User: The target is a Bacteroidota protein with a serine/threonine-specific protein phosphatase domain: MAVLVVGDVHGCYYTLKSLISTYWDPTKDQLVLVGDFINKGPNSAKTLRYLLKKKREFPNRVFLIRGNHEQWFLDCFRKKSRNPTYLKLLEDFNELDFKENEVANILRLLPLSWENDSLLISHAGIALDALDPFDISTPDNVLINRKPLKLLPKFQVIGHNVVRDDKPLYRPKENAWYIDTGAWYRSKLSGLRFSAEKQHPEIIQVEVELKDRKRAFQK

The starting minibinder is: NDFLWELLERFGEFYKLLFNLDGFSFSSEGGRLRRKMFRLFLKFLELLNELGDDDDDDDDDDDEFDAFELFERFEEAFDAYMDLYDEFEARRR

This is the structural model for those sequences.
């Protein structure tokens, strides 16, 4: 049994579908997404719908972690925000018959982390100096952290902080993998496959699909 | 570079939205956030100007990363500004 971890998708639905269709075996492997399914790219509503379908089909194999963009949606919903980025996103969901409150209810249930014996996965990681990393009201929490990570005896795997190169980066001083390769504006969606037989994961990458490109900059 | 020009268009759309907010920016924090956004935009324009003169191809990925980082900080400031605007509008209603 392996764990396939996938980086920030940001509305790159066609690219995500390609990666999952090619590299994930749902009969054997777990699938963990690090959050940030929505915003930036053009296909946020399709992305969420696809992931919810996979979660419904394989509830014990698919795990969706909350990213800071999902929390941002919840905050806008609570505040009845007039932020034009939020209102445009609501239109995208409405075109697929997702009501605002239905999306909020789904996103509110997303966990902040996923863990097994070898991995701790969160959107932005457990920061070295975090006051309380799982309290999202505190600075440097697992949704928003951009500071160095606490060294743990198991791998941390995070998105959020885009790596400078176009492939996942291991940082030995943190014992952490950074897997956000900026799919919505660069060339690759990335994942890591962890297996019990190997010390280090296999890097999985697909090229970003053209259908995920042009609408990324239209709000 | 098509990506950088697309980012410039996105900066312009955000400024169009800001102008349409009826000039509400009179709190000290609102003013600070608008100044931060403007400084980030100016840094982005400086980066565009440097790329126009640069024949060195080894920095292209770094420059796109740097431009993206400026845009991300700008967007964060815009969202913080919109939080203030939302609070102001809620109190007026």

Where do they meet?

Advisor: Binder helices 1 and 3 face a largely basic surface, including the target's K40, the stretch from K79 to K88, and loops bearing V162, R164, W184 and Y185. All structures here are computed, and each outcome rests on a prediction model's score for the interface, with nothing measured.

User: Taking the start as the working design, what does M82W in the binder do?

Advisor: It ranks about the same, so the swap is not kept. Methionine in helix 3 lies against the target's N83 and P84. The larger tryptophan also reaches R82, without evident benefit.

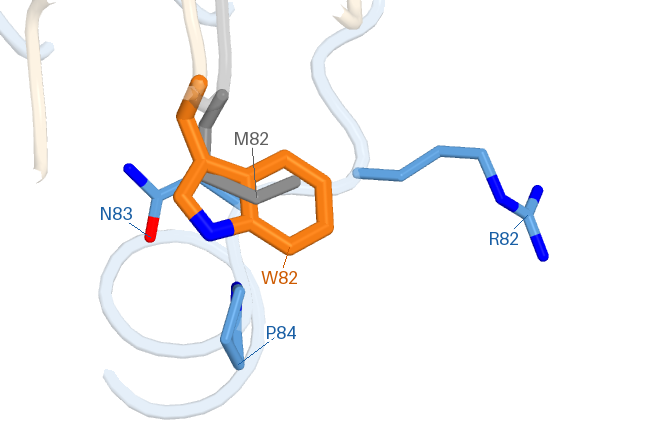
M82W beside target R82, N83 and P84, with the old side chain gray, the new one orange and target residues blue. Only one of the repeated predictions is pictured each time, with dashes for its possible hydrogen bonds; the discussion ignores those that don't recur across predictions.

User: And F71H?

Advisor: The modelled interaction gets weaker. F71 in helix 3 rests against the target's W184, which histidine only grazes. A smaller, more polar ring probably covers that tryptophan less well.

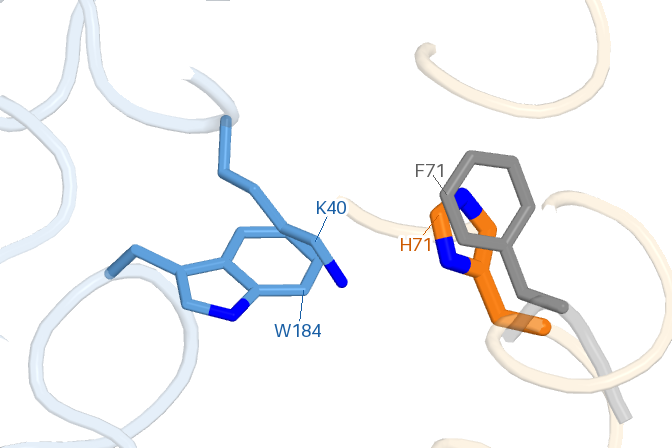
F71H with target K40 and W184.

User: How does F78Y fare?

Advisor: It ranks worse. F78, also in helix 3, sits against the target's P84, whereas tyrosine only brushes N83, P84 and T85. Binder F65 also loses contact with target V163. The added hydroxyl may alter how the ring sits in this design.

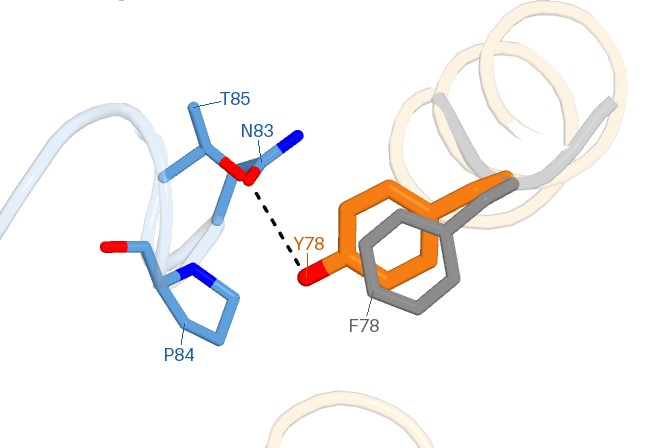
F78Y near target N83, P84 and T85.

User: What about F65V/E75Q/F78Q?

Advisor: This variant is far inferior by the score, and the model cannot place it reliably. In the working design's helix 3, F65 covers target V162, V163 and R164, E75 forms a salt bridge with K40, and F78 meets P84. Two rings and a charge go at once, so no single swap can be blamed.

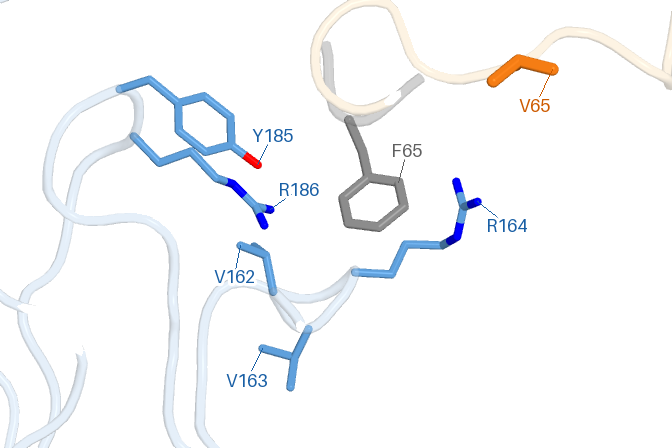
F65V laid onto the earlier pose, near target V162, V163, R164 and Y185.

User: What happens with F78S?

Advisor: It is predicted to impair binding greatly, leaving no dependable binding position. Serine is small and polar, so losing the ring against the target's P84 plausibly contributes.

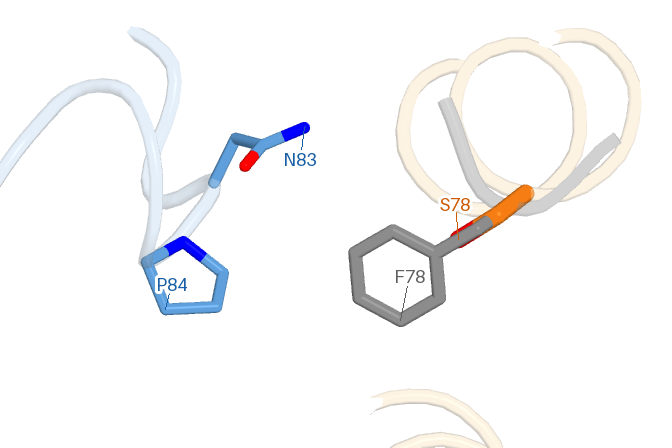
F78S with target N83 and P84.

User: And F65I/D66E/E75R?

Advisor: The variant ranks far worse, and its placement is uncertain. It removes the F65 ring, lengthens the acid that pairs with target R164, and puts a positive charge where E75 pairs with target K40. Repulsion from that lysine is plausible, but these swaps are not separated.

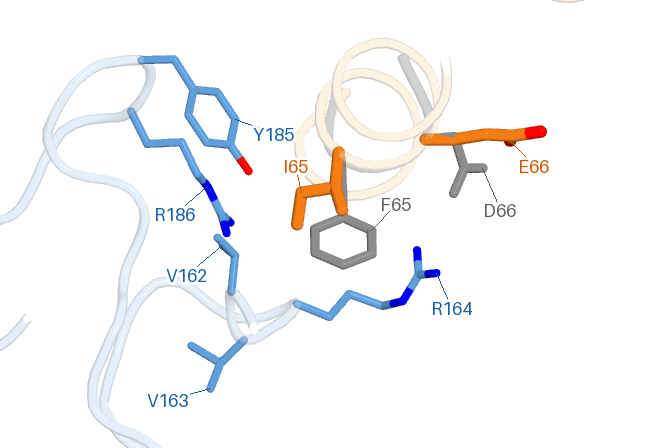
F65I/D66E laid onto the earlier pose, near target V162, V163, R164 and Y185.

User: What does E64R/R73W/E89Q do?

Advisor: The modelled interaction gets much weaker, with no trustworthy arrangement of the chains. In the working design, these helix 3 residues contribute little directly: E64 grazes target Y185, E89 grazes R82, and R73 lies near the like-charged R146. Those contacts do not explain the drop, though losing two acids might matter against a basic surface.

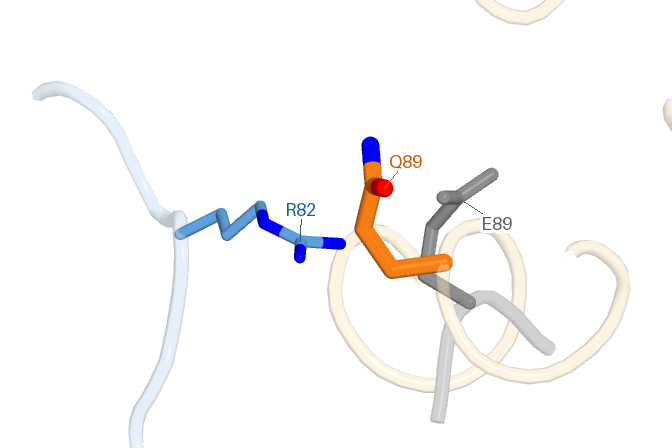
E89Q laid onto the earlier pose, beside target R82.

User: How about E75D?

Advisor: It is inferior by the score. Both acids form a salt bridge with the target's K40, so the contacts alone give no explanation. Aspartate is one carbon shorter and may make the pair with poorer geometry.

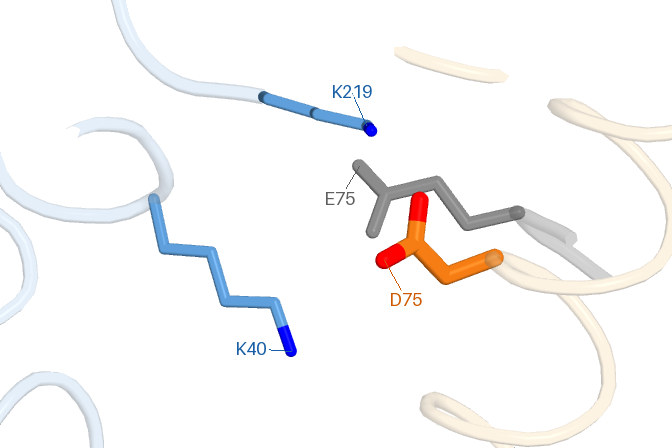
E75D with target K40 and K219.

User: And R73Q?

Advisor: The ranking is essentially unchanged, and the working design stays. Glutamine removes the positive charge near the target's R146 but makes no lasting contact. Binder E6 gains contact with target K214, while binder F65 and F71 lose V163 and W184 respectively, which may offset any relief.

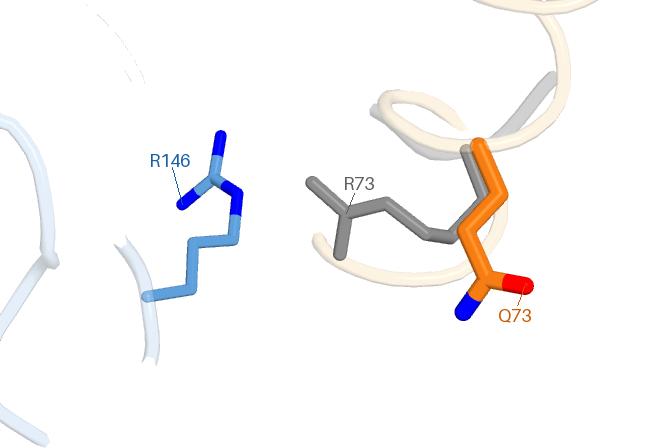
R73Q near target R146.

User: What comes of E6Y/F68M/F78G?

Advisor: It ranks worse. At position 6 in helix 1, glutamate meets only target F217, while tyrosine adds W184, K214 and A216 and hydrogen-bonds to K214. In helix 3, M68 keeps target W184 and Y185 but loses V162, and G78 leaves P84. Binder F71, M82 and D86 also lose contacts. These losses may outweigh the gains. The drop is milder than with F78S, so side-chain size at 78 cannot be the whole story.

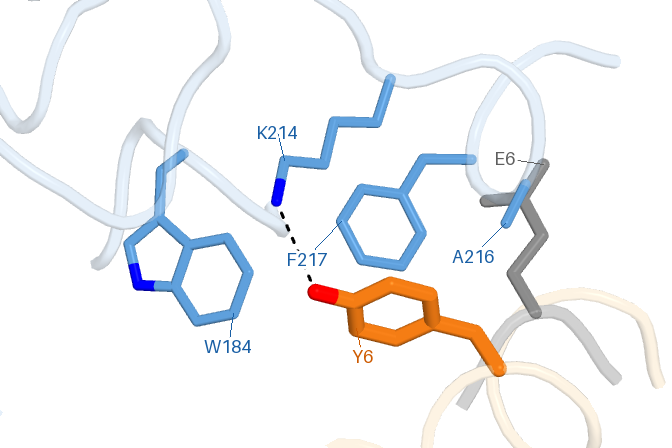
E6Y with target W184, K214, A216 and F217.

User: What about R73G/F78Y/M82W?

Advisor: This combination is predicted to improve binding and becomes the working design. Glycine removes the charge near target R146, although binder E76 loses its salt bridge to that arginine. Y78 only skims target N83, P84 and T85, while W82 spans R82, N83 and P84. Alone, F78Y ranks worse and M82W is neutral, so the gain may come from R73G or from the swaps acting together.

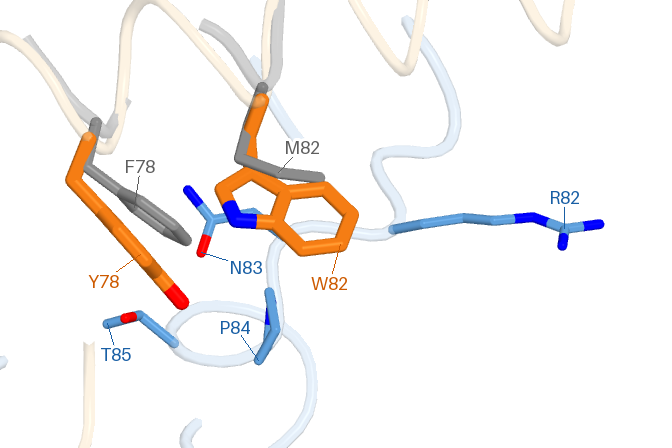
M82W/F78Y beside target R82, N83, P84 and T85.

User: How does E72I compare with that design?

Advisor: It ranks far worse, and the model finds no convincing way to dock it. E72 in helix 3 forms a salt bridge with the target's K40. Isoleucine cannot balance that charge, which suggests the pair is an important anchor.

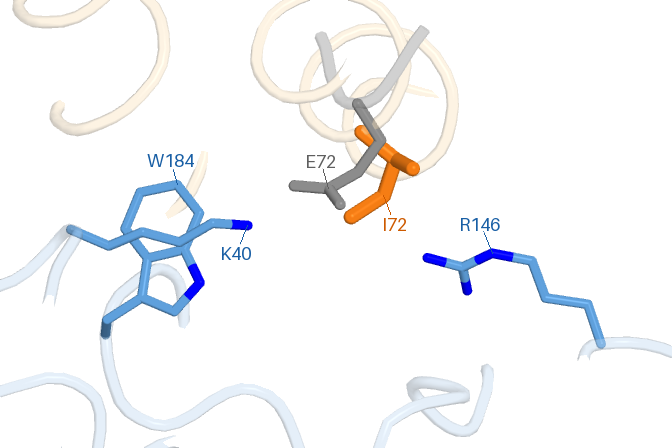
E72I laid onto the earlier pose, near target K40, R146 and W184.

User: And F3Y/F65L/D79T?

Advisor: The modelled interaction weakens. Y3 in helix 1 keeps phenylalanine's contact with target Y185. In helix 3, however, L65 no longer holds target V162, V163 and R164, and T79 loses aspartate's hydrogen bond to N83. Binder D86 gains contact with target K79, while binder R93 approaches the like-charged R82. The lost contacts are likely causes, though neither swap is isolated.

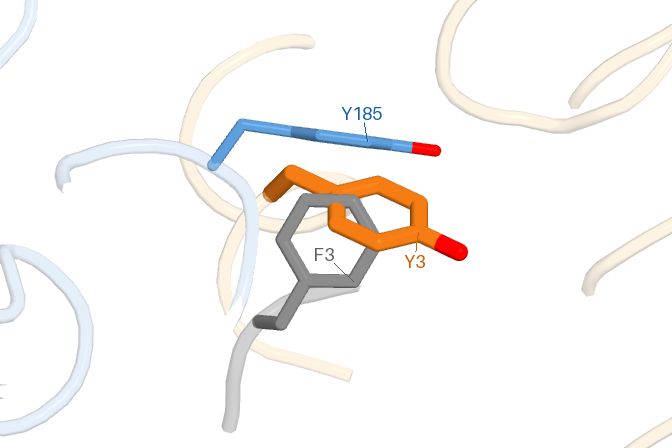
F3Y beside target Y185, with the old binder laid onto the new pose.

User: What does D2S/E6M/Y85A do?

Advisor: By the score it is far inferior, and the binder shifts. In helix 1, the previously unengaged position 2 now meets target A216 and F217, hydrogen-bonding to the A216 backbone. M6 lies against W184 and F217, where glutamate only grazes W184 and R213. In helix 3, A85 loses tyrosine's contact with target R82. Binder R10 leaves target K40, W184 and K214 and hydrogen-bonds to T85. The new contacts may come at the cost of a better overall fit.

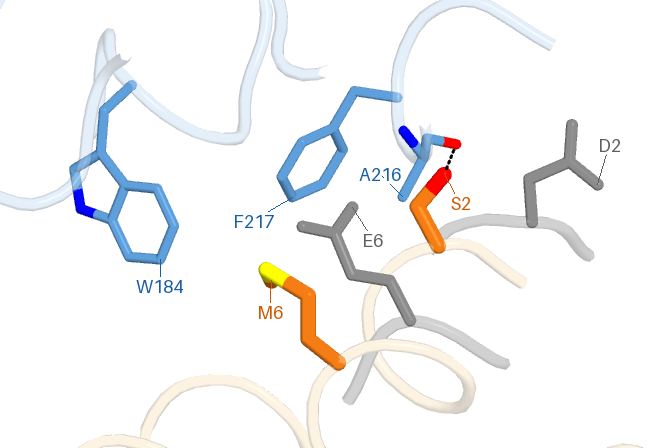
E6M/D2S near target W184, A216 and F217, with the old binder laid onto the new pose.

User: How about R10Y/Y85W/E89D?

Advisor: The prediction is for greatly impaired binding. R10 in helix 1 hydrogen-bonds to the target's K40 backbone and lies against K40, W184 and the like-charged K214. Tyrosine keeps only K214 and adds A216 and F217. W85 loses target R82, although D89 turns a glancing contact with it into a salt bridge. As in the previous variant, the contacts of R10 and Y85 are disrupted together, so either or both may matter.

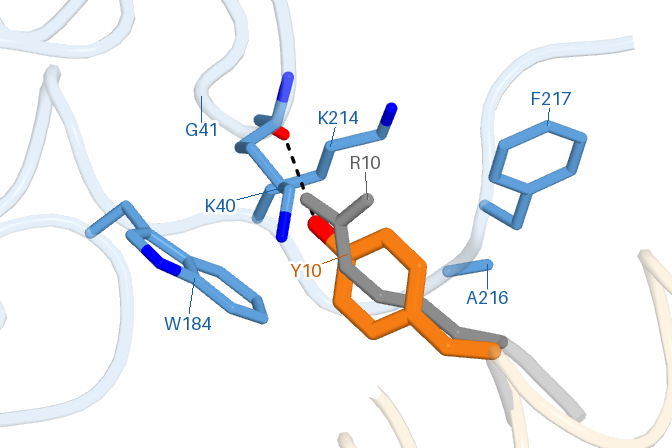
R10Y with target K40, W184, K214, A216 and F217.

User: And E6D/D66E/D79N?

Advisor: It ranks better, and all three swaps are carried forward. D6 brushes target R215 instead of W184 and R213. E66 loses aspartate's salt bridge with target R164, and N79 keeps the hydrogen bond to N83 without the charge. These contacts do not explain the gain, and no swap can take individual credit.

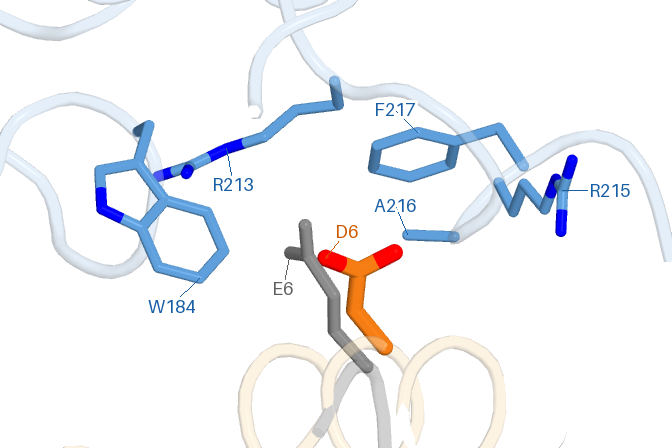
E6D near target W184, R213, R215, A216 and F217.

User: What happens with L17E?

Advisor: The modelled interaction gets stronger, and the swap is kept. Leucine in helix 1 rests on the target's P84. Glutamate preserves that contact and adds a salt bridge to K88, while binder E13 loses its own bridge to that lysine. Position 17 seems to suit a side chain with both a carbon stem for the proline and an acidic tip for the lysine.

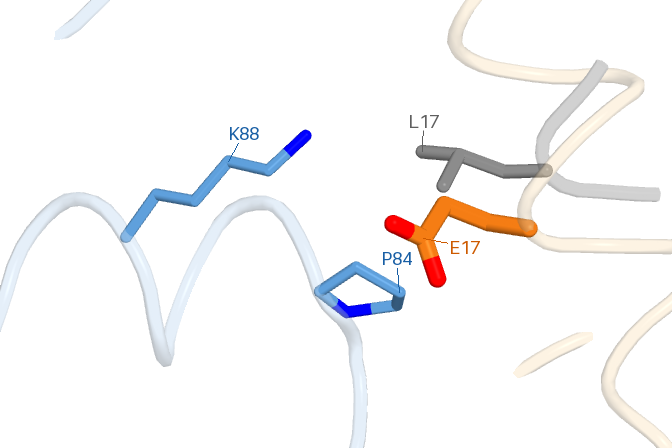
L17E with target P84 and K88.

User: Which design is best overall?

Advisor: The one carrying E6D/L17E/D66E/R73G/F78Y/D79N/M82W, which ranks far better than the start and has a confidently predicted interface: NDFLWDLLERFGEFYKELFNLDGFSFSSEGGRLRRKMFRLFLKFLELLNELGDDDDDDDDDDDEFEAFELFEGFEEAYNAYWDLYDEFEARRR

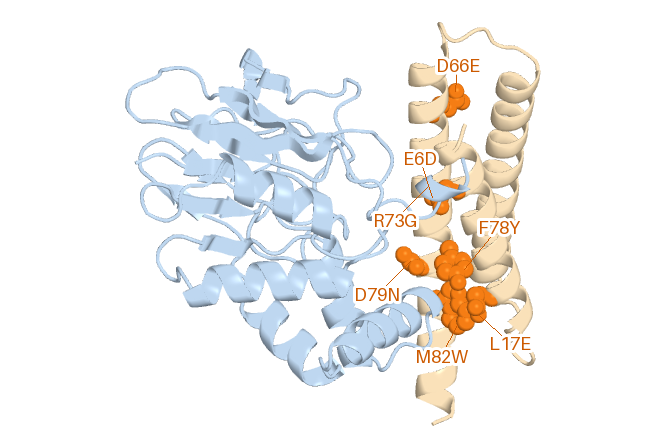
The final complex, with the target pale blue, the binder pale orange and side chains that differ from the start as orange spheres.

User: What does this target want from a binder?

Advisor: The predictions favor an aromatic patch with acids around it. Binder F3, L7, F68 and F71 cover the target's W184, with F3 and F68 also on Y185, while F65 and F68 meet V162. Glutamates at binder positions 72 and 75 pair with target K40, and at 17 with K88; single swaps support all three. Further salt bridges join binder E9, E13, D62 and D83 to target R215, K214, R164 and K79 respectively, though these are untested.

Binder R10 reaches the target's K40 backbone and W184. Along the target's S81 to P84 stretch, binder W82 and Y85 supply broad rings, while N79 and D86 supply hydrogen bonds.

The predictions disfavor a hydrophobic residue at binder position 72, a shorter acid at 75, histidine at 71 and serine at 78, where tyrosine's effect depends on the accompanying swaps. Replacing F65, R10 or Y85 also looks risky, though only in combined variants. Extra contacts toward the target's A216 and F217 appear only in variants that rank worse, so they are no reason to give up the existing anchors.